The target, a bacterial GAF domain-containing protein: MIDGADRAVVLGVCGMSATDERSVRRVDRFEQVADGSFVWTRTSSGEFFLGRISGPLFEDHGLEALASELTYARTCRWTAEPVPEAEVPPATLRTFARGGRNFQQTHDDSVGAQSADVWRRRGR

The starting binder, a nanobody: EVQLVESGGGLVQPGGSLRLSCAASGFTFHRLSLIGWVRRAPGKGEELVAYIIVGYGETWYADSVKGRFTISADISKNTAYLQMNSLRVEDTAVYYCARLYMNAFYGGDVDYWGQGTLVTVSS

This is the structural model for those sequences.
Amino acid sequence: MIDGADRAVVLGVCGMSATDERSVRRVDRFEQVADGSFVWTRTSSGEFFLGRISGPLFEDHGLEALASELTYARTCRWTAEPVPEAEVPPATLRTFARGGRNFQQTHDDSVGAQSADVWRRRGR
Amino acid sequence: EVQLVESGGGLVQPGGSLRLSCAASGFTFHRLSLIGWVRRAPGKGEELVAYIIVGYGETWYADSVKGRFTISADISKNTAYLQMNSLRVEDTAVYYCARLYMNAFYGGDVDYWGQGTLVTVSS
């Protein structure tokens, strides 16, 4: 069974589960993220991928989605290969270093600009 | 430059077998890479036949080939394979190796196409 971040990269999605009030609010905010917004993930092996979110929120309540905590998801086009750590925005690295969530959306204008630059070089 | 080079196509009788190979260059198979085979029959559109998640070994097959075809990959050789058994006339097509990305609504889309190798199944 593929772990959640690994599965998201493979399947071209970004997502989460919603099992309590906090996570339901997080799903609501996730639904409101604009098409074309960037997201970073770190895989189970510690590699970083950059993705671009598109399309509406959808629900997948199948066993694999449930096991991967991807029951609420949006389509996400990920870079084909890991992004070298030197190219990952420093703020993003710090968030993951302190145990941040699997998917880190770019809310900061500077992180957004840095992500767009990476996407120009490595996106698909 | 990303390249996918197929080999192993040819003419075979119904019920026969062929093994296709796909050698990649310009990138190294990553454990999360999706490598697959897409076929194009004369007068028909593209059909995703099979894919593999290289490092996990997890596979998917189209219903039309399930039980007859087996996809595999060897990371150390940067090569993927399609073993085609119990071939039928309707399997006649140009077979393309492809690096894929998934779309939740449409299934696999092609990132890079190989050159293609012709498989003809004819009595």

The site includes a target helix bearing D6, R7, V9, V10 and L11, strand residues V13, T43, E47, F49, F58, T75 and R77, and loop residues I2, S44, S45, A80, E81, P82 and R124. Numbering is sequential along each chain, with no antibody scheme, and residues are the binder's unless marked as the target's. All structures and binding effects here are predicted, and none has been measured. Each variant is compared with the template, the best design so far.

Problem: A104 in CDR3 rests against target F58. What does A104P do?

Solution: It is predicted to strengthen binding greatly, and the variant becomes the template. P104 touches target V13 and T75 as well as F58. Its ring probably fills this largely nonpolar patch better and may stiffen the loop, outweighing the loss of R99's salt bridge to target E81 and Y101's contact with target R124.

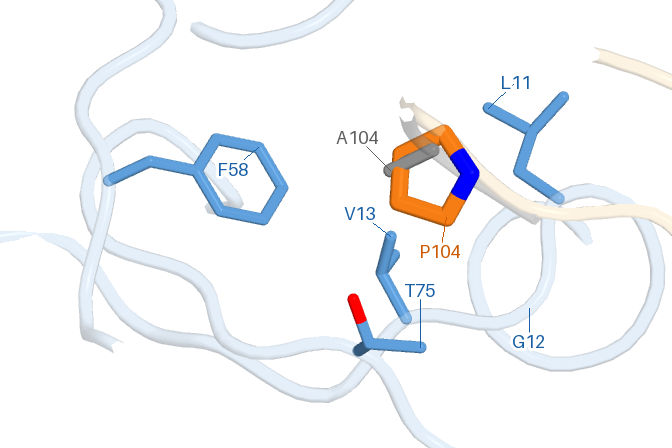
A104P near target V13, F58 and T75, with the old side chain gray, the new one orange and target residues blue. In every panel, a dashed line is a polar contact in that particular model; the discussion ignores those that don't recur across predictions.

Problem: Y106 and D109 in CDR3 make no lasting contact with the target. How does Y106E/D109L fare?

Solution: It scores above the template, and both substitutions are carried forward. Neither new residue settles on the target, but E58 gains a salt bridge to target R7 and Y101 again meets target R124. The effect may be indirect, through loop shape or charge placement.

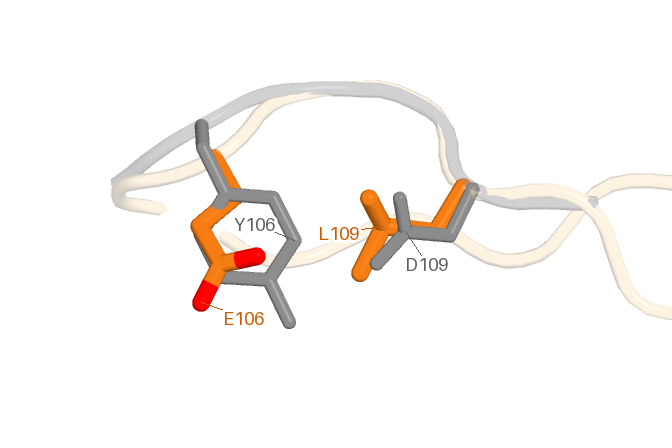
Y106E/D109L, with no target residue near enough to draw.

Problem: R31 in CDR1 forms salt bridges with target D6 and E47 and hydrogen bonds with target T43 and S45. In CDR3, Y101 meets target R77 and R124, and P104 covers target V13, F58 and T75. What follows from R31H/Y101A/P104E?

Solution: The variant is strongly disfavored by the calculation. It cannot be placed reliably on the target, so its contacts are unknown. Removing an aromatic ring and putting charge on a nonpolar patch are plausible causes, though neither is isolated.

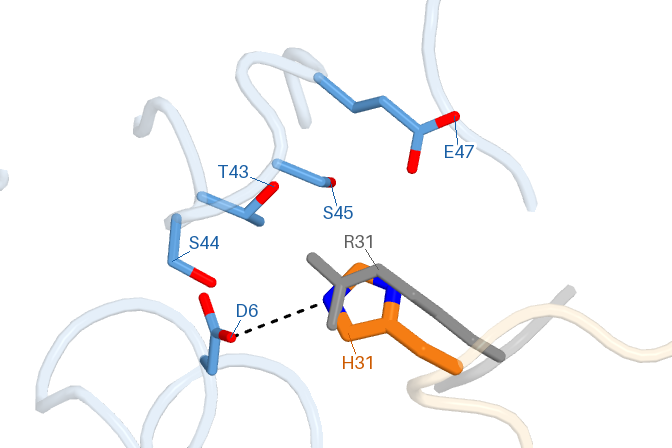
R31H with target D6, T43, S45 and E47.

Problem: H30 in CDR1 hydrogen-bonds to target E47 and lies against target F49 and P82. Y101 hydrogen-bonds to target R77, and N103 grazes target L11 and T75. How does H30Y/Y101F/N103D compare?

Solution: It is predicted to weaken binding. Y30 and D103 keep the old contacts, and R99 regains its salt bridge to target E81. F101 still lies on target R77 but loses the hydrogen bond. The missing hydroxyl or the new charge near target L11 could be responsible.

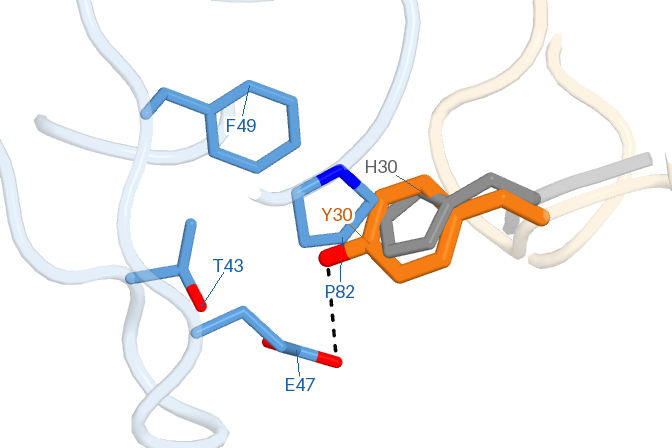
H30Y with target T43, E47, F49 and P82.

Problem: L32 in CDR1 sits among target D6, V9, V10 and F49. Y56 in CDR2 touches target I2 and hydrogen-bonds to target D6, while M102 in CDR3 contacts target L11. What is expected of L32Y/Y56L/M102L?

Solution: It scores far below the template. Y32 adds a hydrogen bond to target D6, L56 makes only glancing contact, and L102 touches target V10 and L11. H30 loses target E47, and R31 its salt bridge to target D6, suggesting that the bulkier Y32 displaces its CDR1 neighbors.

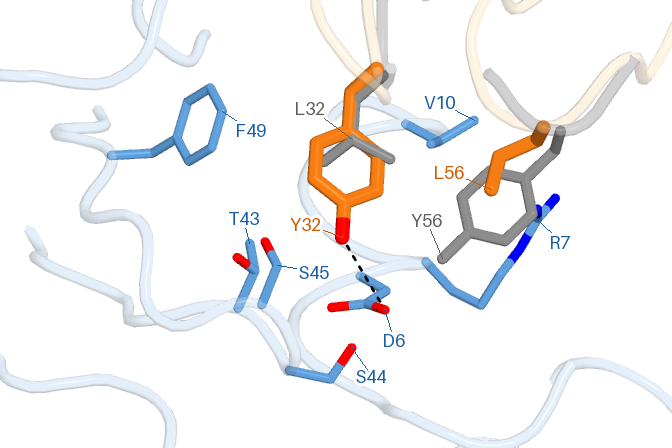
L32Y and Y56L with target D6, R7, V10, T43 and F49.

Problem: What happens when L32, against target D6, V9, V10 and F49, changes alone in L32Q?

Solution: This variant is much less likely to bind, by the model. Q32 keeps all but target D6, while H30 loses target E47 and R31 its hydrogen bond to target T43. A polar amide probably pays for shedding water between two valines and a phenylalanine, where leucine is well suited.

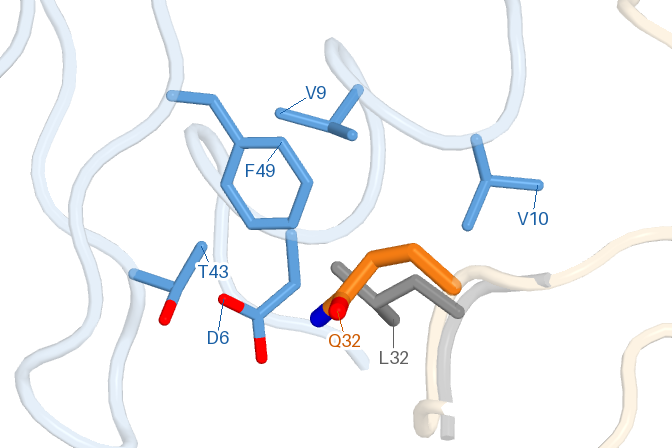
L32Q with target D6, V9, V10 and F49.

Problem: Y56 touches target I2 and hydrogen-bonds to target D6. Does Y56W change the prediction?

Solution: It scores about level with the template, which stays. W56 lies against target D6 and V10 without the hydrogen bond. E58 loses both its salt bridge to target R7 and its proximity to the like-charged target E64, so gains and losses may cancel.

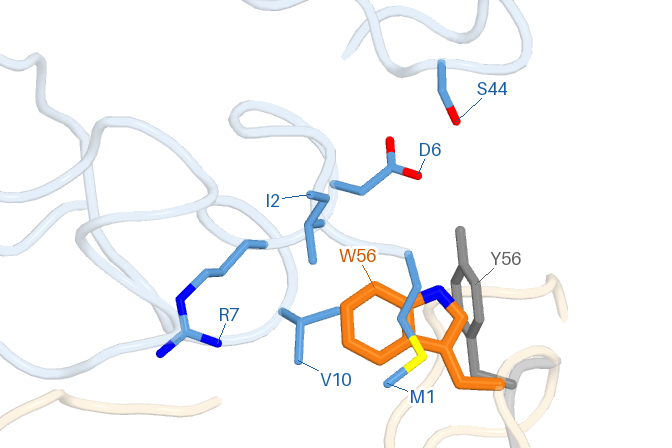
Y56W with target I2, D6, R7 and V10.

Problem: H30 contacts target E47, F49 and P82, L32 sits between the target's helix and its F49, and F105 in CDR3 leans on target F58. Where does H30N/L32Y/F105V rank?

Solution: It is predicted to diminish binding sharply. No dependable bound arrangement emerges. L32Y has now appeared in two poor variants, consistent with limited room there, but the smaller residues at 30 and 105 may also contribute.

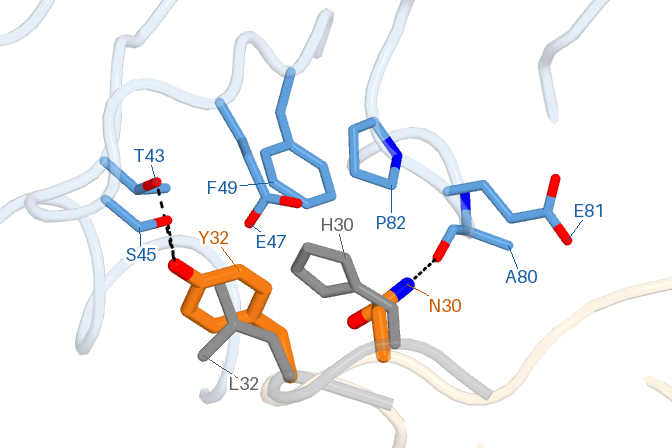
L32Y and H30N with target T43, E47, F49 and P82.

Problem: R31 bonds with target D6, T43, S45 and E47, and L34 in CDR1 touches target V10. What does R31S/L34Q do?

Solution: The pair is disfavored by the calculation. S31 only brushes target S45 and E47, Q34 hydrogen-bonds to the backbone of target V10, and H30 trades target E47 for the backbone of target A80. The cost could come from serine's small size or from a polar group beside the target's valine.

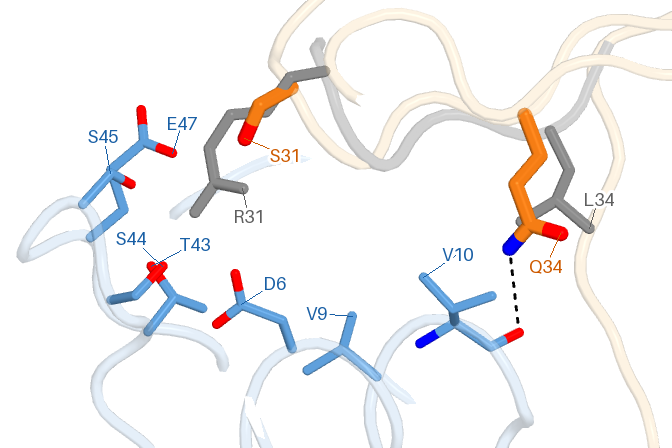
R31S/L34Q with target D6, V10, S45 and E47.

Problem: M102 touches target L11, while L109 and V110 in CDR3 have no stable target partner. How does M102Q/L109D/V110P fare?

Solution: It scores far below the template. Its position on the target is uncertain, so contacts cannot explain the result. Proline restricts the backbone and might distort CDR3 at 110, and L109D undoes half of an earlier favorable pair.

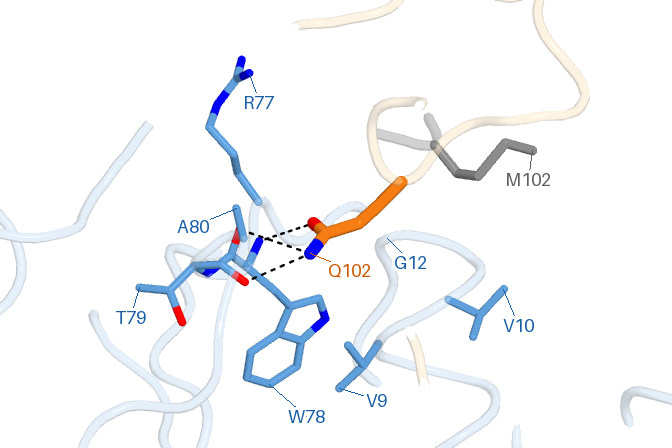
M102Q with target V9, V10, G12 and R77.

Problem: Y56 bonds to target D6, P104 covers target V13, F58 and T75, and D111 in CDR3 forms a salt bridge with target R124. What is predicted for Y56E/P104S/D111E?

Solution: The substitutions are predicted to weaken binding greatly. The model finds no convincing way to seat the binder. E56 might repel target D6, and S104 gives up the proline ring that helped earlier, but their shares cannot be separated.

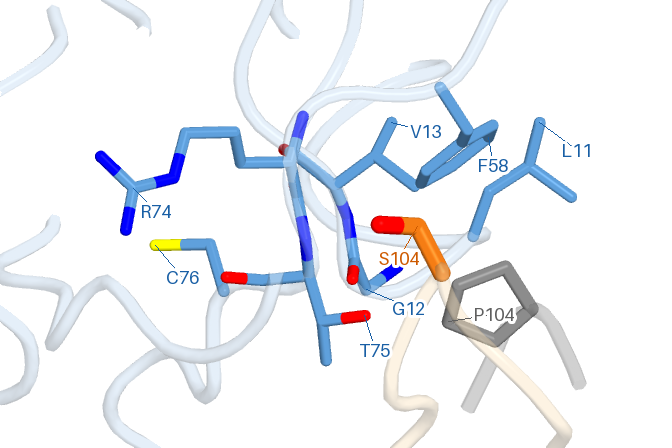
P104S, with the variant laid onto the earlier design's pose, near target V13, F58 and T75.

Problem: H30 meets target E47, F49 and P82, and F105 meets target F58. How does H30Y/F105I compare?

Solution: It is strongly disfavored by the calculation. Y30 preserves the histidine's contacts, whereas I105 no longer holds against the target. Since H30Y also appeared in a variant with a milder loss, removing the aromatic ring from target F58 is the likelier cause.

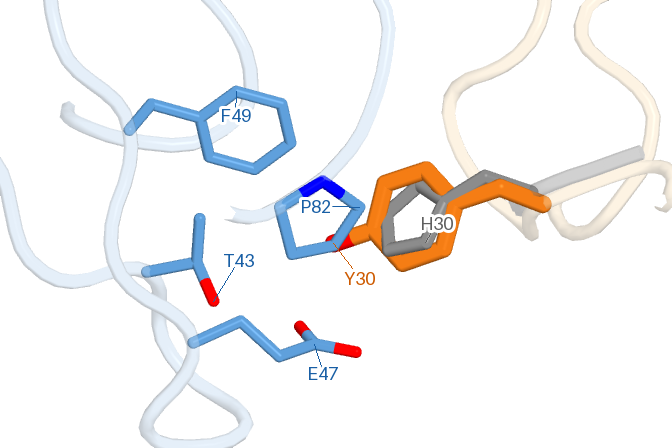
H30Y beside target E47, F49 and P82.

Problem: R31 forms salt bridges with target D6 and E47, F105 touches target F58, and G108 in CDR3 has no regular target contact. What follows from R31M/F105Y/G108V?

Solution: The variant is predicted to boost binding and becomes the template. M31 only skims target S44 and S45, Y105 keeps target F58, and V108 finds no steady partner. H30 shifts from target E47 to the backbone of target A80, Y56 gains a hydrogen bond to target S44, and R99 pairs with target E81, while L34 leaves target V10. The new bonds may offset the lost salt bridges, but no single substitution can be credited.

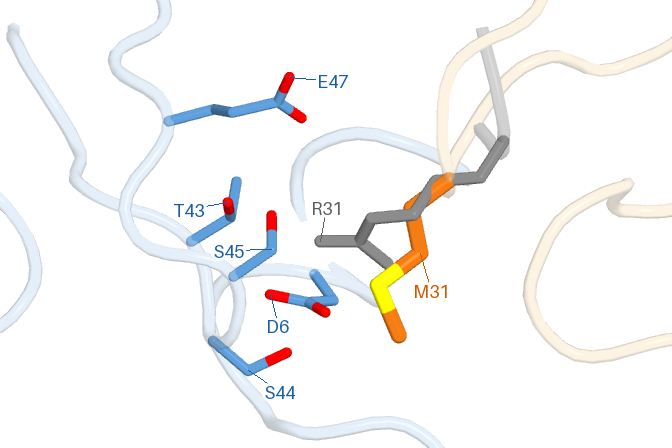
R31M with target D6, S44, S45 and E47.

Problem: F27 in CDR1 lies against target E81, and D111 pairs with target R124. What does F27H/D111W do?

Solution: The variant is less likely to bind, by the model. H27 keeps its contact, and W111 rests on target A80 and R124, while Y101 loses its packing with target R77. The added bulk apparently does not make up for the lost charge pair.

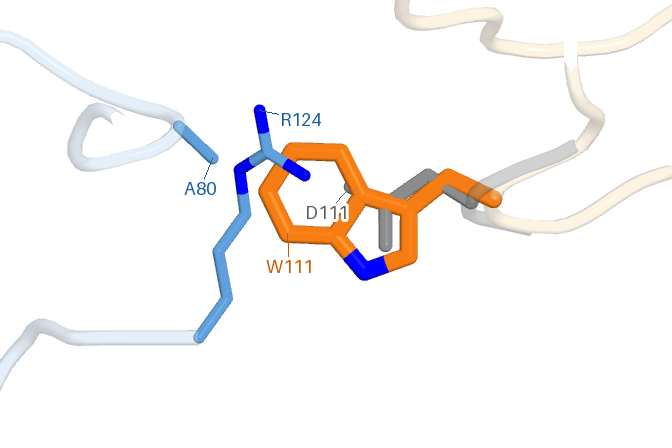
D111W with target A80 and R124.

Problem: M102 now touches target V10 and L11. What is the effect of M102Q alone?

Solution: Predicted binding is essentially unchanged, and the template stays. Q102 retains only target L11, and Y101 stops packing against target R77. This tolerance suggests that M102Q/L109D/V110P suffered mainly from its other substitutions, although the template was different then.

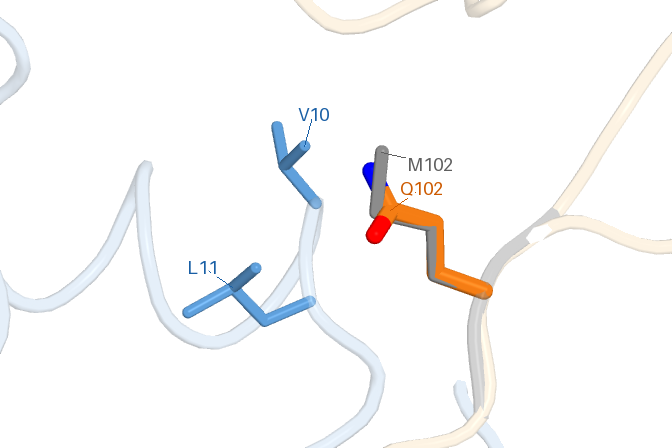
M102Q with target V10 and L11.

Problem: M31 lightly brushes target S44 and S45, and M102 contacts target V10 and L11. Where does M31R/M102Q rank?

Solution: The calculation has no clear preference, so the template is kept. R31 recovers its salt bridges and hydrogen bonds, and Q102 bonds to the backbone of target V10. However, H30 returns to target E47, Y56 loses target S44, and R99 loses target E81. These look like alternative polar networks of similar worth.

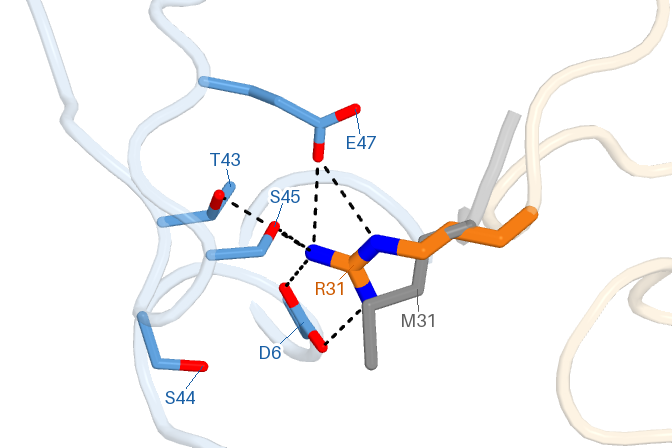
M31R with target D6, T43, S45 and E47.

Problem: Y56 touches target I2 and hydrogen-bonds to target D6 and S44, while M102 lies on target V10 and L11. How does Y56V/M102Y fare?

Solution: It is predicted to diminish binding greatly. V56 keeps only target I2, Y102 keeps only target L11, and L32 exchanges target F49 for target T43. The short, branched valine or the bulky tyrosine may fit poorly along the target helix.

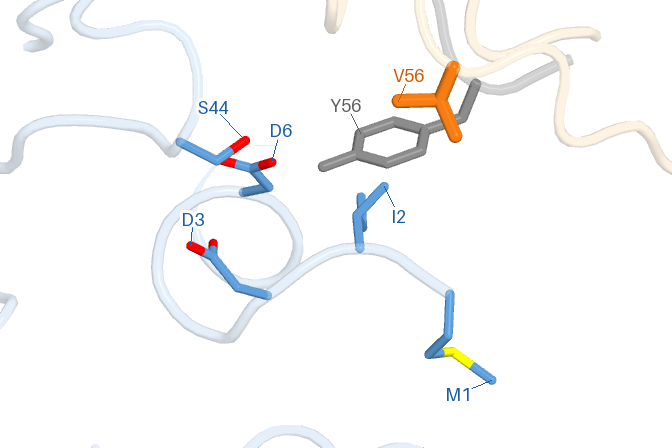
Y56V with target I2, D6 and S44.

Problem: G26 in CDR1 scarcely reaches target E81, and Y56 engages target I2, D6 and S44. What is expected of G26H/Y56L?

Solution: It scores about the same as the template and is not carried forward. H26 has no stable contact, L56 merely grazes target R7, and L32 again leaves target F49. The hydrogen bonds of Y56 thus seem dispensable, and their loss alone is unlikely to explain Y56V/M102Y.

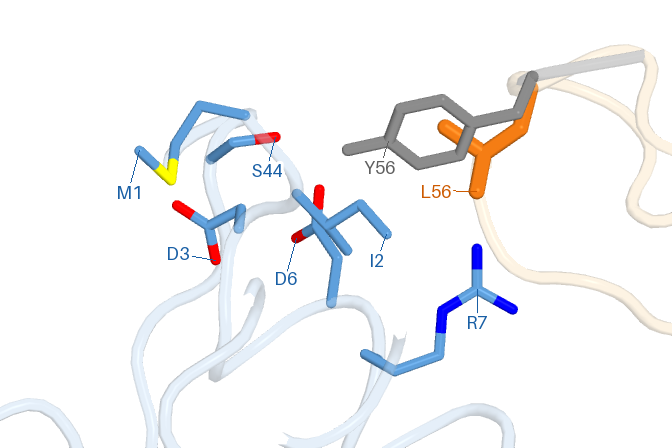
Y56L with target I2, D6, R7 and S44.

The best design overall carries R31M/A104P/F105Y/Y106E/G108V/D109L. It scores far above the starting binder, and its interface is predicted with confidence.

Its sequence: EVQLVESGGGLVQPGGSLRLSCAASGFTFHMLSLIGWVRRAPGKGEELVAYIIVGYGETWYADSVKGRFTISADISKNTAYLQMNSLRVEDTAVYYCARLYMNPYEGVLVDYWGQGTLVTVSS

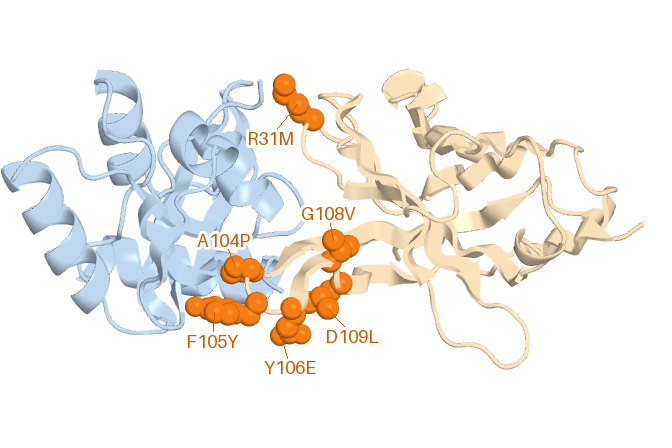
The final complex, with the target pale blue, the binder pale orange and side chains that differ from the start as orange spheres.

Against this target, the predictions favor well-fitted nonpolar side chains in two places: leucine at 32, against target V9, V10 and F49, and proline at 104, against target V13, F58 and T75. Single substitutions support both. Combined substitutions suggest keeping an aromatic ring at 105 for target F58, tyrosine at 101 for target R77 and R124, and aspartate at 111 to pair with target R124. E106 and L109 are favored together despite making no steady contact.

Other positions allow more choice. Methionine or arginine can serve at 31, tyrosine, tryptophan or leucine at 56, and methionine or glutamine at 102, so extra polar bonds at one residue need not improve predicted binding overall.

The clearest thing to avoid is polar glutamine at 32. With less certainty, because the substitutions came in groups, the predictions also disfavor tyrosine at 32, glutamate or serine at 104, a branched aliphatic residue at 105, proline at 110, and valine at 56 combined with tyrosine at 102.